User: What is the target?

Reply: It is a WGR domain-containing protein from Cyanobacteriota, possibly just one domain of it. The site spans strands and neighboring loops.

User: The binder is a nanobody, numbered sequentially rather than by an antibody scheme.

Target: MTSYTISQNSSQLYKNYLIVTRFARAWWWATVIDPSGIELTQGIFCHAEGQSSPREAIERAQRDIDTFDRHQGFYSSGH

Starting binder: QVQLQESGGGLVQAGGSLRLSCAASGSISSFNRMDWDRQAPGKQRELVATITKGGDTAYADSVKGRFTISRDNAKNTVYLQMNSLKPEDTAVYYCNAALEISRGDVERYWGQGTQVTVSS

Folding the sequences together gives this model.
């Protein structure tokens, strides 16, 4: 009998970022790690409220990444 | 200066397997992230698999379930196990690593690449 083991990391790629879901304080959260391996915890990535499902946490992280990427290109010179 | 050297590429029949290795000249436990990218002729380079310092892994949708990234810190080597290979996987595979050398300063190091050719 072959047993099925769910050993896969809950991480996923989005635009070369990693999105890692976790359950904490009764809610779902997503940790965002950039293409350089740096965890992004400030600004738009800092959230006061958790999500009711891992899918919702992932979708919020994807929107945060989309916003960050747009501003990253726009603010490269610092104004 | 960190050097990365890929090995294990070659010619393989569709449905076959290959294991790529990426040997580093320094300790891989210090790298923030190590990636495998690939580039087919005339196409843009794409990220295939990644592993973080903390051990989190992720994959491109096109290889998920077929490829596995892993590392051996004692051997300073990162691996890409490629199973169920398809002709579409034919590409040069590059190992690369990101290292935060000081606060806010990240350097990225690239290997020279290893060719993988999958024949039908």
């Amino acid at each position: 009998m072959t047993s099925y083991t769910i050993s896969q990391n809950s991480s996923q790629l989005y635009k070369n970022y990693l999105i890692v879901t976790r359950f904490a304080r009764a809610w779902w959260w997503a940790t965002v790690i950039d293409p350089s391996g740096i965890e992004l915890t400030q600004g738009i990535f800092c959230h006061a409220e958790g999500q009711s499902s891992p899918r919702e946490a992932i979708e919020r992280a994807q929107r945060d990444i989309d916003t960050f990427d747009r501003h990253q290109g726009f603010y490269s010179s610092g104004h | 200066q960190v050097q990365l050297q890929e090995s294990g590429g070659g010619l393989v029949q569709a449905g076959g397997s290959l294991r790529l290795s990426c040997a580093a000249s320094g300790s891989i436990s210090s790298f923030n992230r190590m990636d495998w990218d690939r580039q087919a002729p005339g196409k843009q380079r794409e990220l295939v698999a990644t592993i973080t310092k903390g051990g989190d892994t992720a994959y491109a949708d096109s290889v998920k379930g077929r490829f596995t990234i892993s590392r051996d810190n004692a051997k300073n080597t990162v691996y890409l196990q490629m199973n169920s290979l398809k002709p579409e996987d034919t590409a040069v595979y590059y190992c690369n690593a990101a290292l935060e050398i000081s606060r806010g300063d990240v350097e990225r190091y690239w290997g020279q690449g290893t060719q993988v050719t999958v024949s039908s």

How do they meet?

Reply: The binder's CDR2 lies against the target's strands, including Leu13, Leu18, Val20 and Ile33, while CDR1 and CDR3 meet the target's loop from Pro35 to Ile38. All structures and binding effects here are computed, not measured. Every mutation is in the binder and is judged against the baseline, the best design so far.

User: What about tryptophan in place of Arg33 and Thr52, tyrosine in place of Asp56 and leucine in place of Ala58?

Reply: Arg33 hydrogen-bonds to the target's Asn16 and Asp34 backbone. Thr52 touches target Leu18 and Ile33, Asp56 target Val20, and Ala58 target Ser11 to Leu13 and Leu18. Predicted binding is greatly reduced, with no reliable pose. Lost hydrogen bonds or crowding could be responsible.

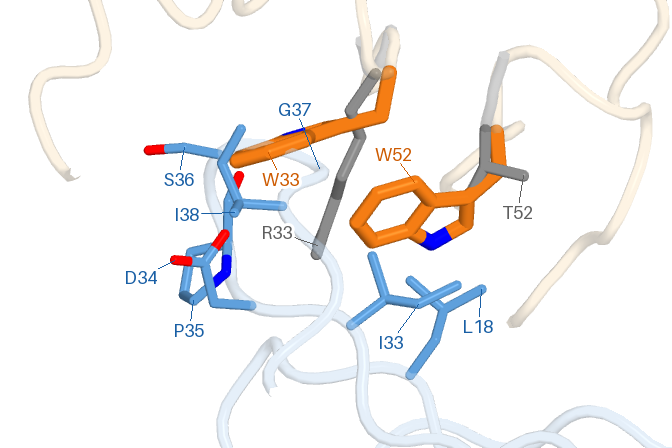
Tryptophans at binder positions 33 and 52, overlaid on the baseline pose near target Leu18 and Asp34, with old side chains gray, new ones orange and target residues blue. In every panel, a dashed line is a polar contact in that particular model; a bond that most other predictions lack is treated as absent in the text.

User: And arginine in place of Gly55, tryptophan in place of Tyr59, alanine in place of Val106 and tyrosine in place of Arg108?

Reply: Gly55 has no stable contact, Tyr59 grazes target Leu13, Val106 meets target Ser36 and Ile38, and Arg108 hydrogen-bonds to the target's Pro35 backbone. The calculation strongly disfavors this variant and cannot place it confidently. Its hold on the loop may suffer.

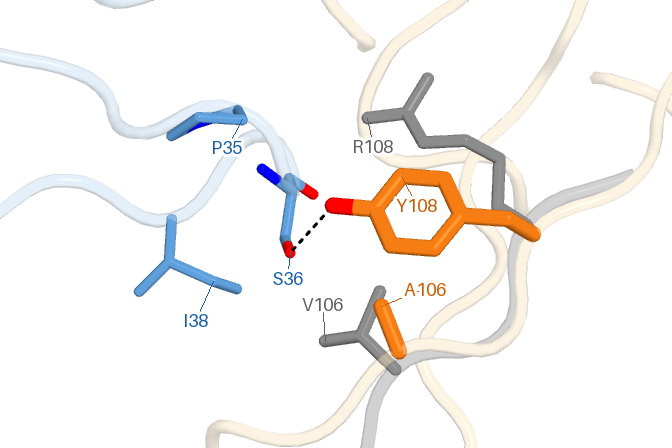
Binder Tyr108 and Ala106 with target Pro35, Ser36 and Ile38.

User: Threonine in place of Asp56, glutamate in place of Tyr59, and isoleucine in place of Ala98 and Val106?

Reply: Ala98, like Val106, rests on target Ser36; the other two lie by the strands. The modelled interaction gets weaker. Thr56 trades target Val20 for Leu18, Ile106 loses target Ile38, and binder Arg33 and Thr52 leave Leu18. Poorer nonpolar packing may outweigh Arg33's new hydrogen bond to the target's Pro35 backbone.

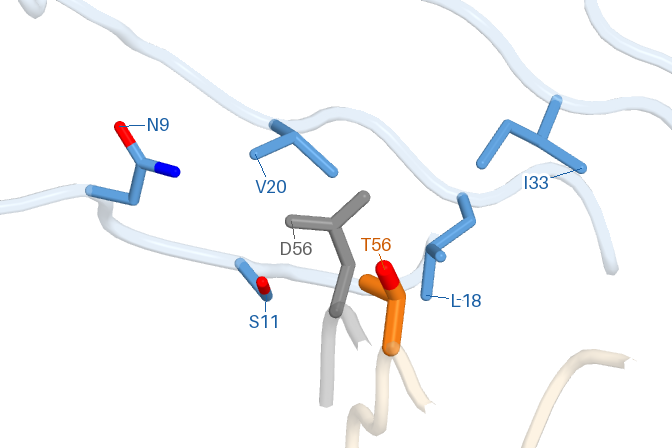
Binder Thr56 with target Leu18, Val20 and Ile33.

User: Isoleucine in place of Arg33, threonine in place of Asp56, tryptophan in place of Tyr59 and asparagine in place of Val106?

Reply: Arg33 and Val106 hold the target's loop, while Asp56 and Tyr59 touch its Val20 and Leu13. Predicted binding is sharply reduced, and the pose is uncertain. Isoleucine's side chain cannot donate arginine's hydrogen bonds, a plausible cause.

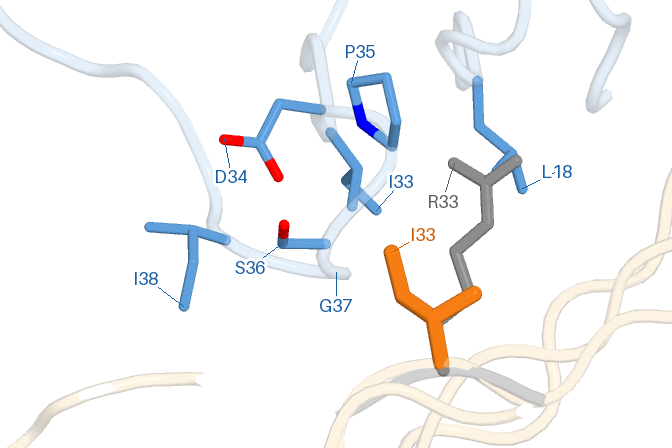
Binder Ile33 overlaid on the baseline pose near target Asp34 and Pro35.

User: Valine in place of Thr52, glycine in place of Ala58, serine in place of Tyr59 and tyrosine in place of Asp105?

Reply: Thr52 and Ala58 flank target Leu18, Tyr59 brushes target Leu13, and Asp105 has no lasting contact. The modelled interaction gets stronger, making this the baseline. Val52 keeps target Leu18 and Ile33, where a methyl may suit better than threonine's hydroxyl. Gly58 and Ser59 only skim the strands, Tyr105 stays clear, and binder Arg33 and Thr50 lose Leu18, so contacts alone don't explain the gain.

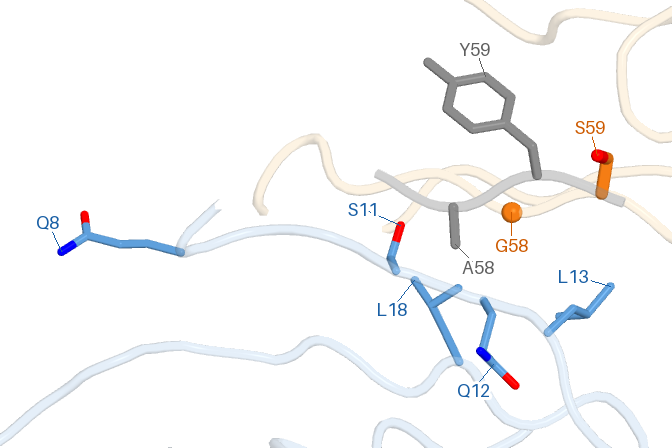
Binder Gly58 and Ser59 with target Ser11, Leu13 and Leu18.

User: Serine in place of Gly54, leucine in place of Asp56, glutamine in place of Glu100 and proline in place of Glu107?

Reply: Asp56 sits on target Val20 and Glu100 on target Ile38; the others have no steady partner. Predicted binding is improved, and all four carry forward. Leu56 is the only one in steady contact, and plausibly suits nonpolar Val20 better than a charge does. Binder Thr50 gains target Leu13 and Leu18, and framework Lys64 hydrogen-bonds to the target's Ser11 backbone, though Arg33 leaves target Ser36.

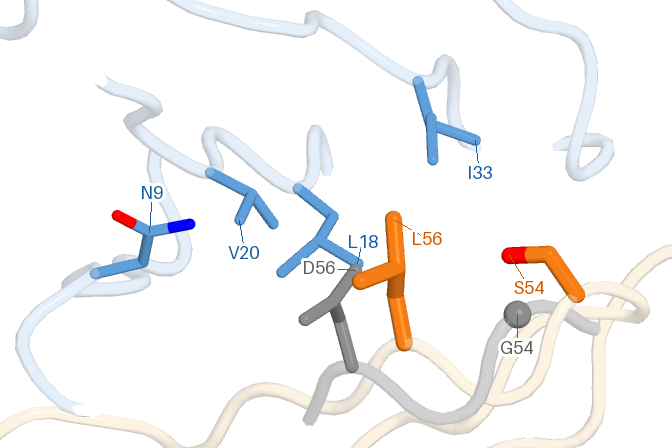
Binder Leu56 and Ser54 with target Leu18, Val20 and Ile33.

User: Proline in place of Val52, glutamine in place of Gly58, threonine in place of Ser59 and aspartate in place of Arg108?

Reply: Val52 covers target Leu18 and Ile33, Gly58 and Ser59 skim target Leu13, and Arg108 binds the target's Pro35 backbone. This is heavily disfavored by the calculation, leaving no dependable pose. Proline may distort CDR2, and aspartate cannot donate to a backbone carbonyl.

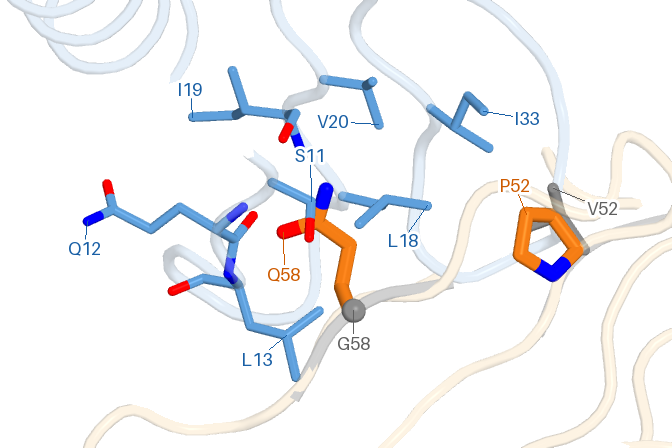
Binder Gln58 and Pro52 overlaid on the baseline pose near target Leu13 and Leu18.

User: Arginine in place of Ser30, alanine in place of Gly58, tyrosine in place of Ser59 and aspartate in place of Gly104?

Reply: Only Gly58 and Ser59 reach the target, lightly, around its Leu13. Predicted binding is reduced. Ala58 regains its original contacts, Tyr59 grazes target Asn9 and Leu13, and Arg33 recovers target Ser36. However, Thr50 loses Leu13 and Lys64 its hydrogen bond. Smaller residues may let CDR2 settle better, though the other two mutations could contribute.

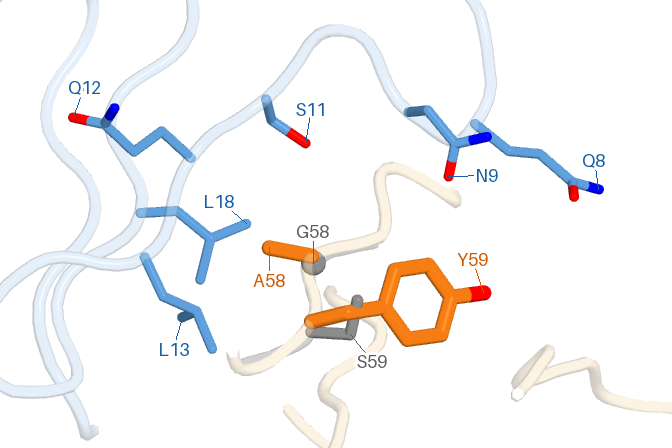
Binder Ala58 and Tyr59 with target Asn9, Ser11 and Leu13.

User: Tyrosine in place of Asn32, glycine in place of Arg33, tryptophan in place of Gly58 and isoleucine in place of Ser59?

Reply: Asn32 and Arg33 lie against target Gly37, and the other pair near target Leu13. The modelled interaction gets much weaker, with no clear pose. Glycine removes the hydrogen-bonding side chain, while tryptophan may crowd the strands.

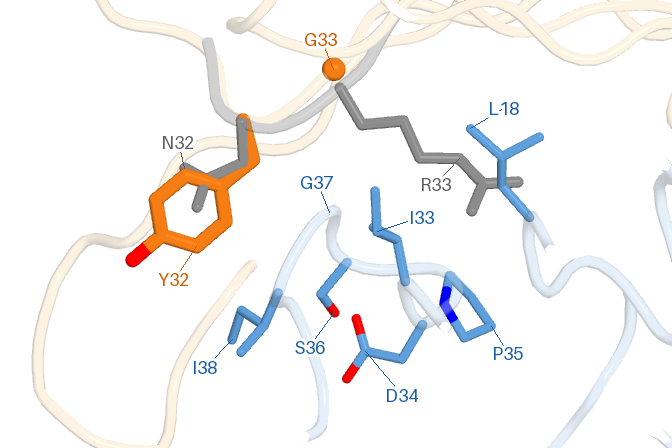
Binder Gly33 and Tyr32 overlaid on the baseline pose near target Asp34 and Gly37.

User: Glutamate in place of Asn32, lysine in place of Arg33, isoleucine in place of Gly58 and threonine in place of Val106?

Reply: Asn32, Arg33 and Val106 line the target's loop; Gly58 faces its strands. The calculation strongly disfavors the set and finds no trustworthy pose. Lysine keeps the charge but lacks arginine's branched hydrogen-bonding group, which may matter, although Ile58 is also suspect.

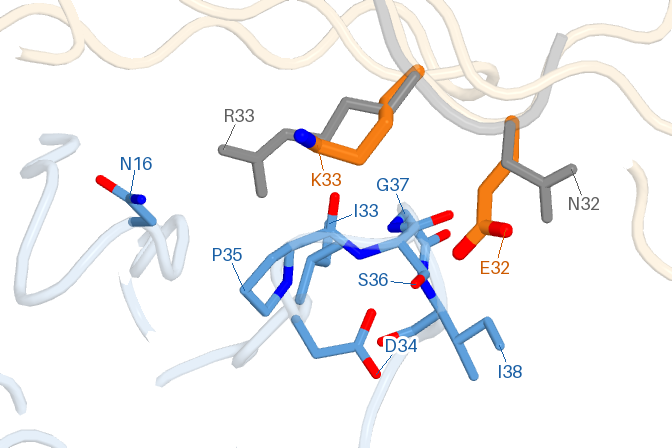
Binder Lys33 and Glu32 overlaid on the baseline pose near target Asn16 and Asp34.

User: Isoleucine in place of Arg33, valine in place of Thr57, aspartate in place of Gly58 and phenylalanine in place of Arg108?

Reply: Both arginines hydrogen-bond to the target's backbone, Thr57's backbone bonds to target Ser11, and Gly58 sits alongside. Predicted binding is greatly reduced, and placement is unreliable. Losing both arginines probably leaves the target's loop unanchored.

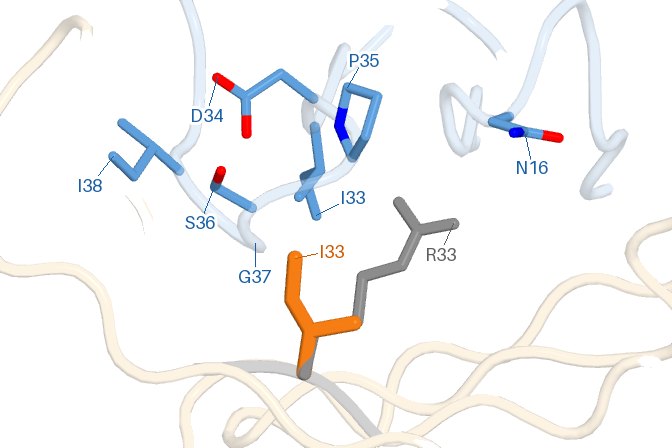
Binder Ile33 overlaid on the baseline pose near target Asn16 and Asp34.

User: Glycine in place of Asn32 and Arg108, phenylalanine in place of Arg33 and aspartate in place of Gly58?

Reply: The first three meet target Pro35 or Gly37, and Gly58 brushes the target's leucines. The modelled interaction gets far weaker, without a settled pose. Hydrogen-bond donors disappear, and aspartate may fit poorly beside nonpolar side chains.

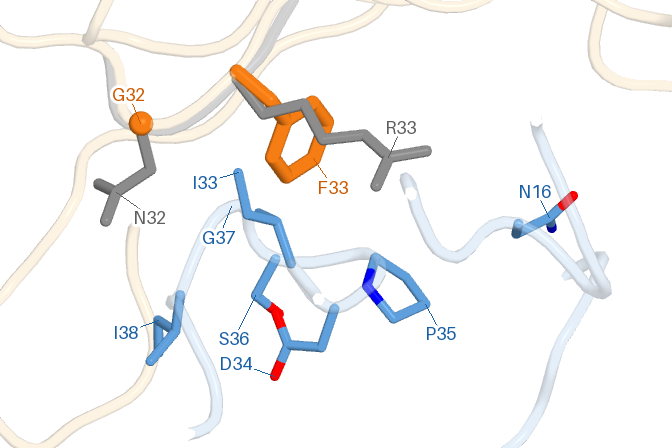
Binder Phe33 and Gly32 overlaid on the baseline pose near target Asp34 and Gly37.

User: Aspartate in place of Asn32, tyrosine in place of Arg33 and Gly58, and leucine in place of Thr50?

Reply: Asn32 and Arg33 touch target Gly37, while Thr50 and Gly58 face target Leu13 and Leu18. This variant is strongly disfavored by the calculation, its pose doubtful. Tyrosine's single hydroxyl probably cannot replace arginine's bonding, and the strands may be crowded.

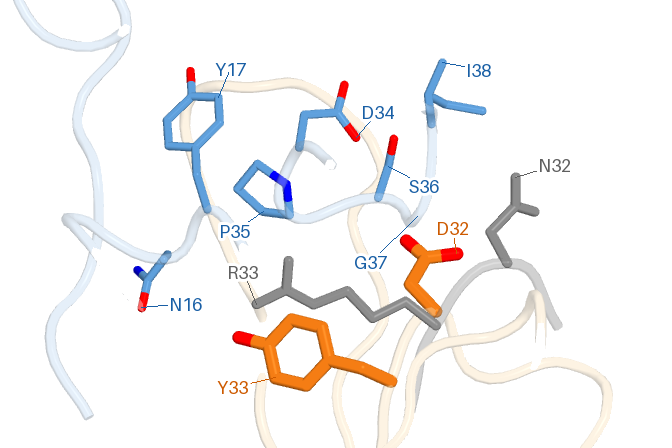
Binder Tyr33 and Asp32 with target Asn16, Asp34 and Gly37.

User: Lysine in place of Asn32, phenylalanine in place of Val52, tyrosine in place of Ser59 and glycine in place of Ala98?

Reply: In order, they touch the target's Gly37, Leu18 with Ile33, Leu13 faintly, and Ser36. Predicted binding is sharply reduced, and no convincing pose emerges despite both arginines remaining. Phenylalanine may be too large where valine fits.

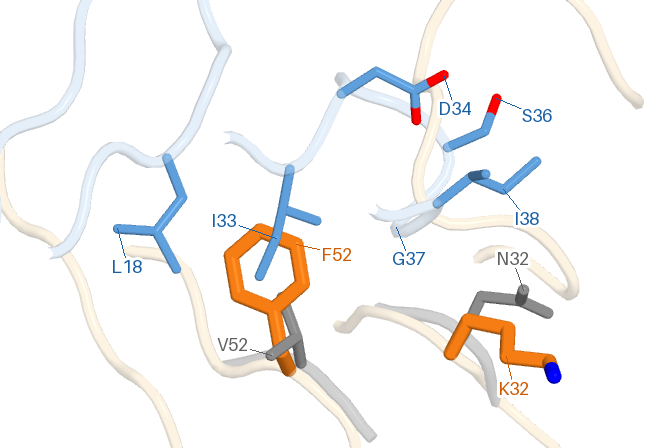
Binder Phe52 and Lys32 overlaid on the baseline pose near target Ile33 and Gly37.

User: Tyrosine in place of Thr50, aspartate in place of Leu56, and phenylalanine in place of Gly58 and Ser59?

Reply: Leu56 covers target Val20, and the rest face target Leu13. The modelled interaction gets much weaker, with no secure placement. The starting design accommodates Asp56, so crowding by the rings seems the likelier cause.

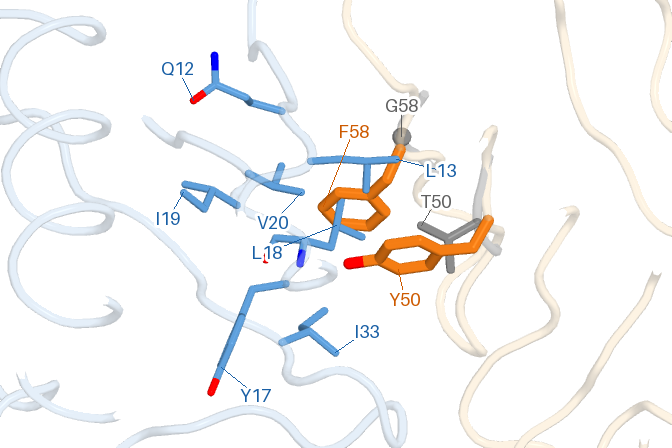
Binder Tyr50 and Phe58 overlaid on the baseline pose near target Leu13 and Leu18.

User: Leucine in place of Asn32, phenylalanine in place of Arg33, tyrosine in place of Val52 and tryptophan in place of Ser59?

Reply: The first two contact the target's loop, and the others its strands. The calculation heavily disfavors this combination and yields no firm pose. Added bulk probably cannot compensate for missing hydrogen bonds.

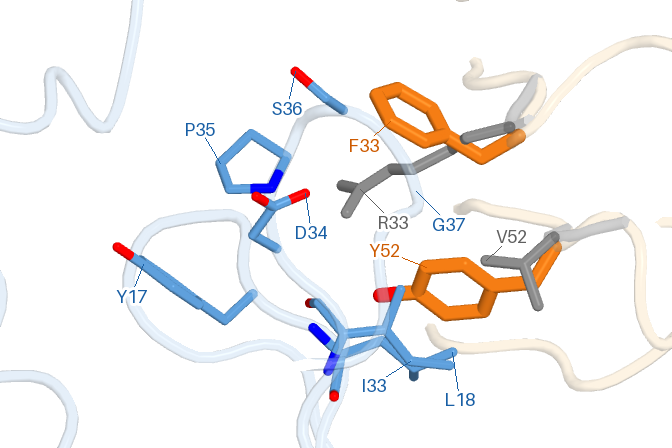
Binder Phe33 and Tyr52 overlaid on the baseline pose near target Leu18 and Asp34.

User: Which design is best overall?

Reply: The one carrying Val52, Ser54, Leu56, Gly58, Ser59, Gln100, Tyr105 and Pro107. Its predicted binding is greatly improved over the start, with moderate confidence in the interface.

Final binder: QVQLQESGGGLVQAGGSLRLSCAASGSISSFNRMDWDRQAPGKQRELVATIVKSGLTGSADSVKGRFTISRDNAKNTVYLQMNSLKPEDTAVYYCNAALQISRGYVPRYWGQGTQVTVSS

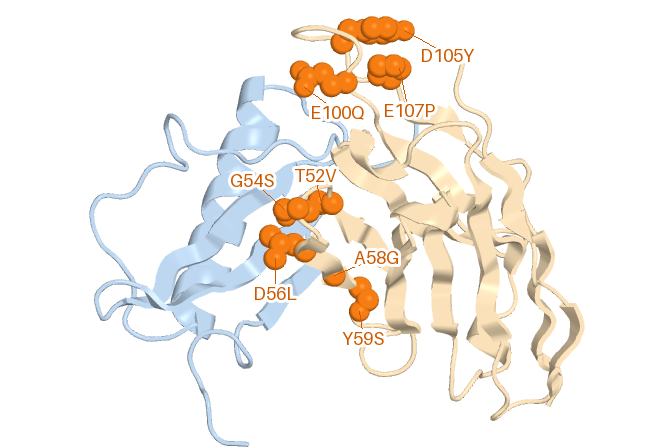
The final complex, with the target pale blue, the binder pale orange and changed side chains as orange spheres.

User: What does this target want from a binder?

Reply: Mutations come in groups, so individual roles are inferred. The predictions favor binder Arg33 and Arg108 as hydrogen-bond donors to the target's backbone at Asn16, Asp34 and Pro35, with compact Asn32, Ala98 and Val106 against target Ser36 and Gly37.

Over the target's Leu13, Leu18, Val20 and Ile33, they favor modest, mostly nonpolar side chains: binder Leu47, Thr50, Val52 and Leu56. Small residues at binder positions 58 and 59 may help Thr57 and Lys64 reach target Ser11. They argue against replacing either arginine, putting rings at 50 or 52, or placing anything larger than alanine at 58.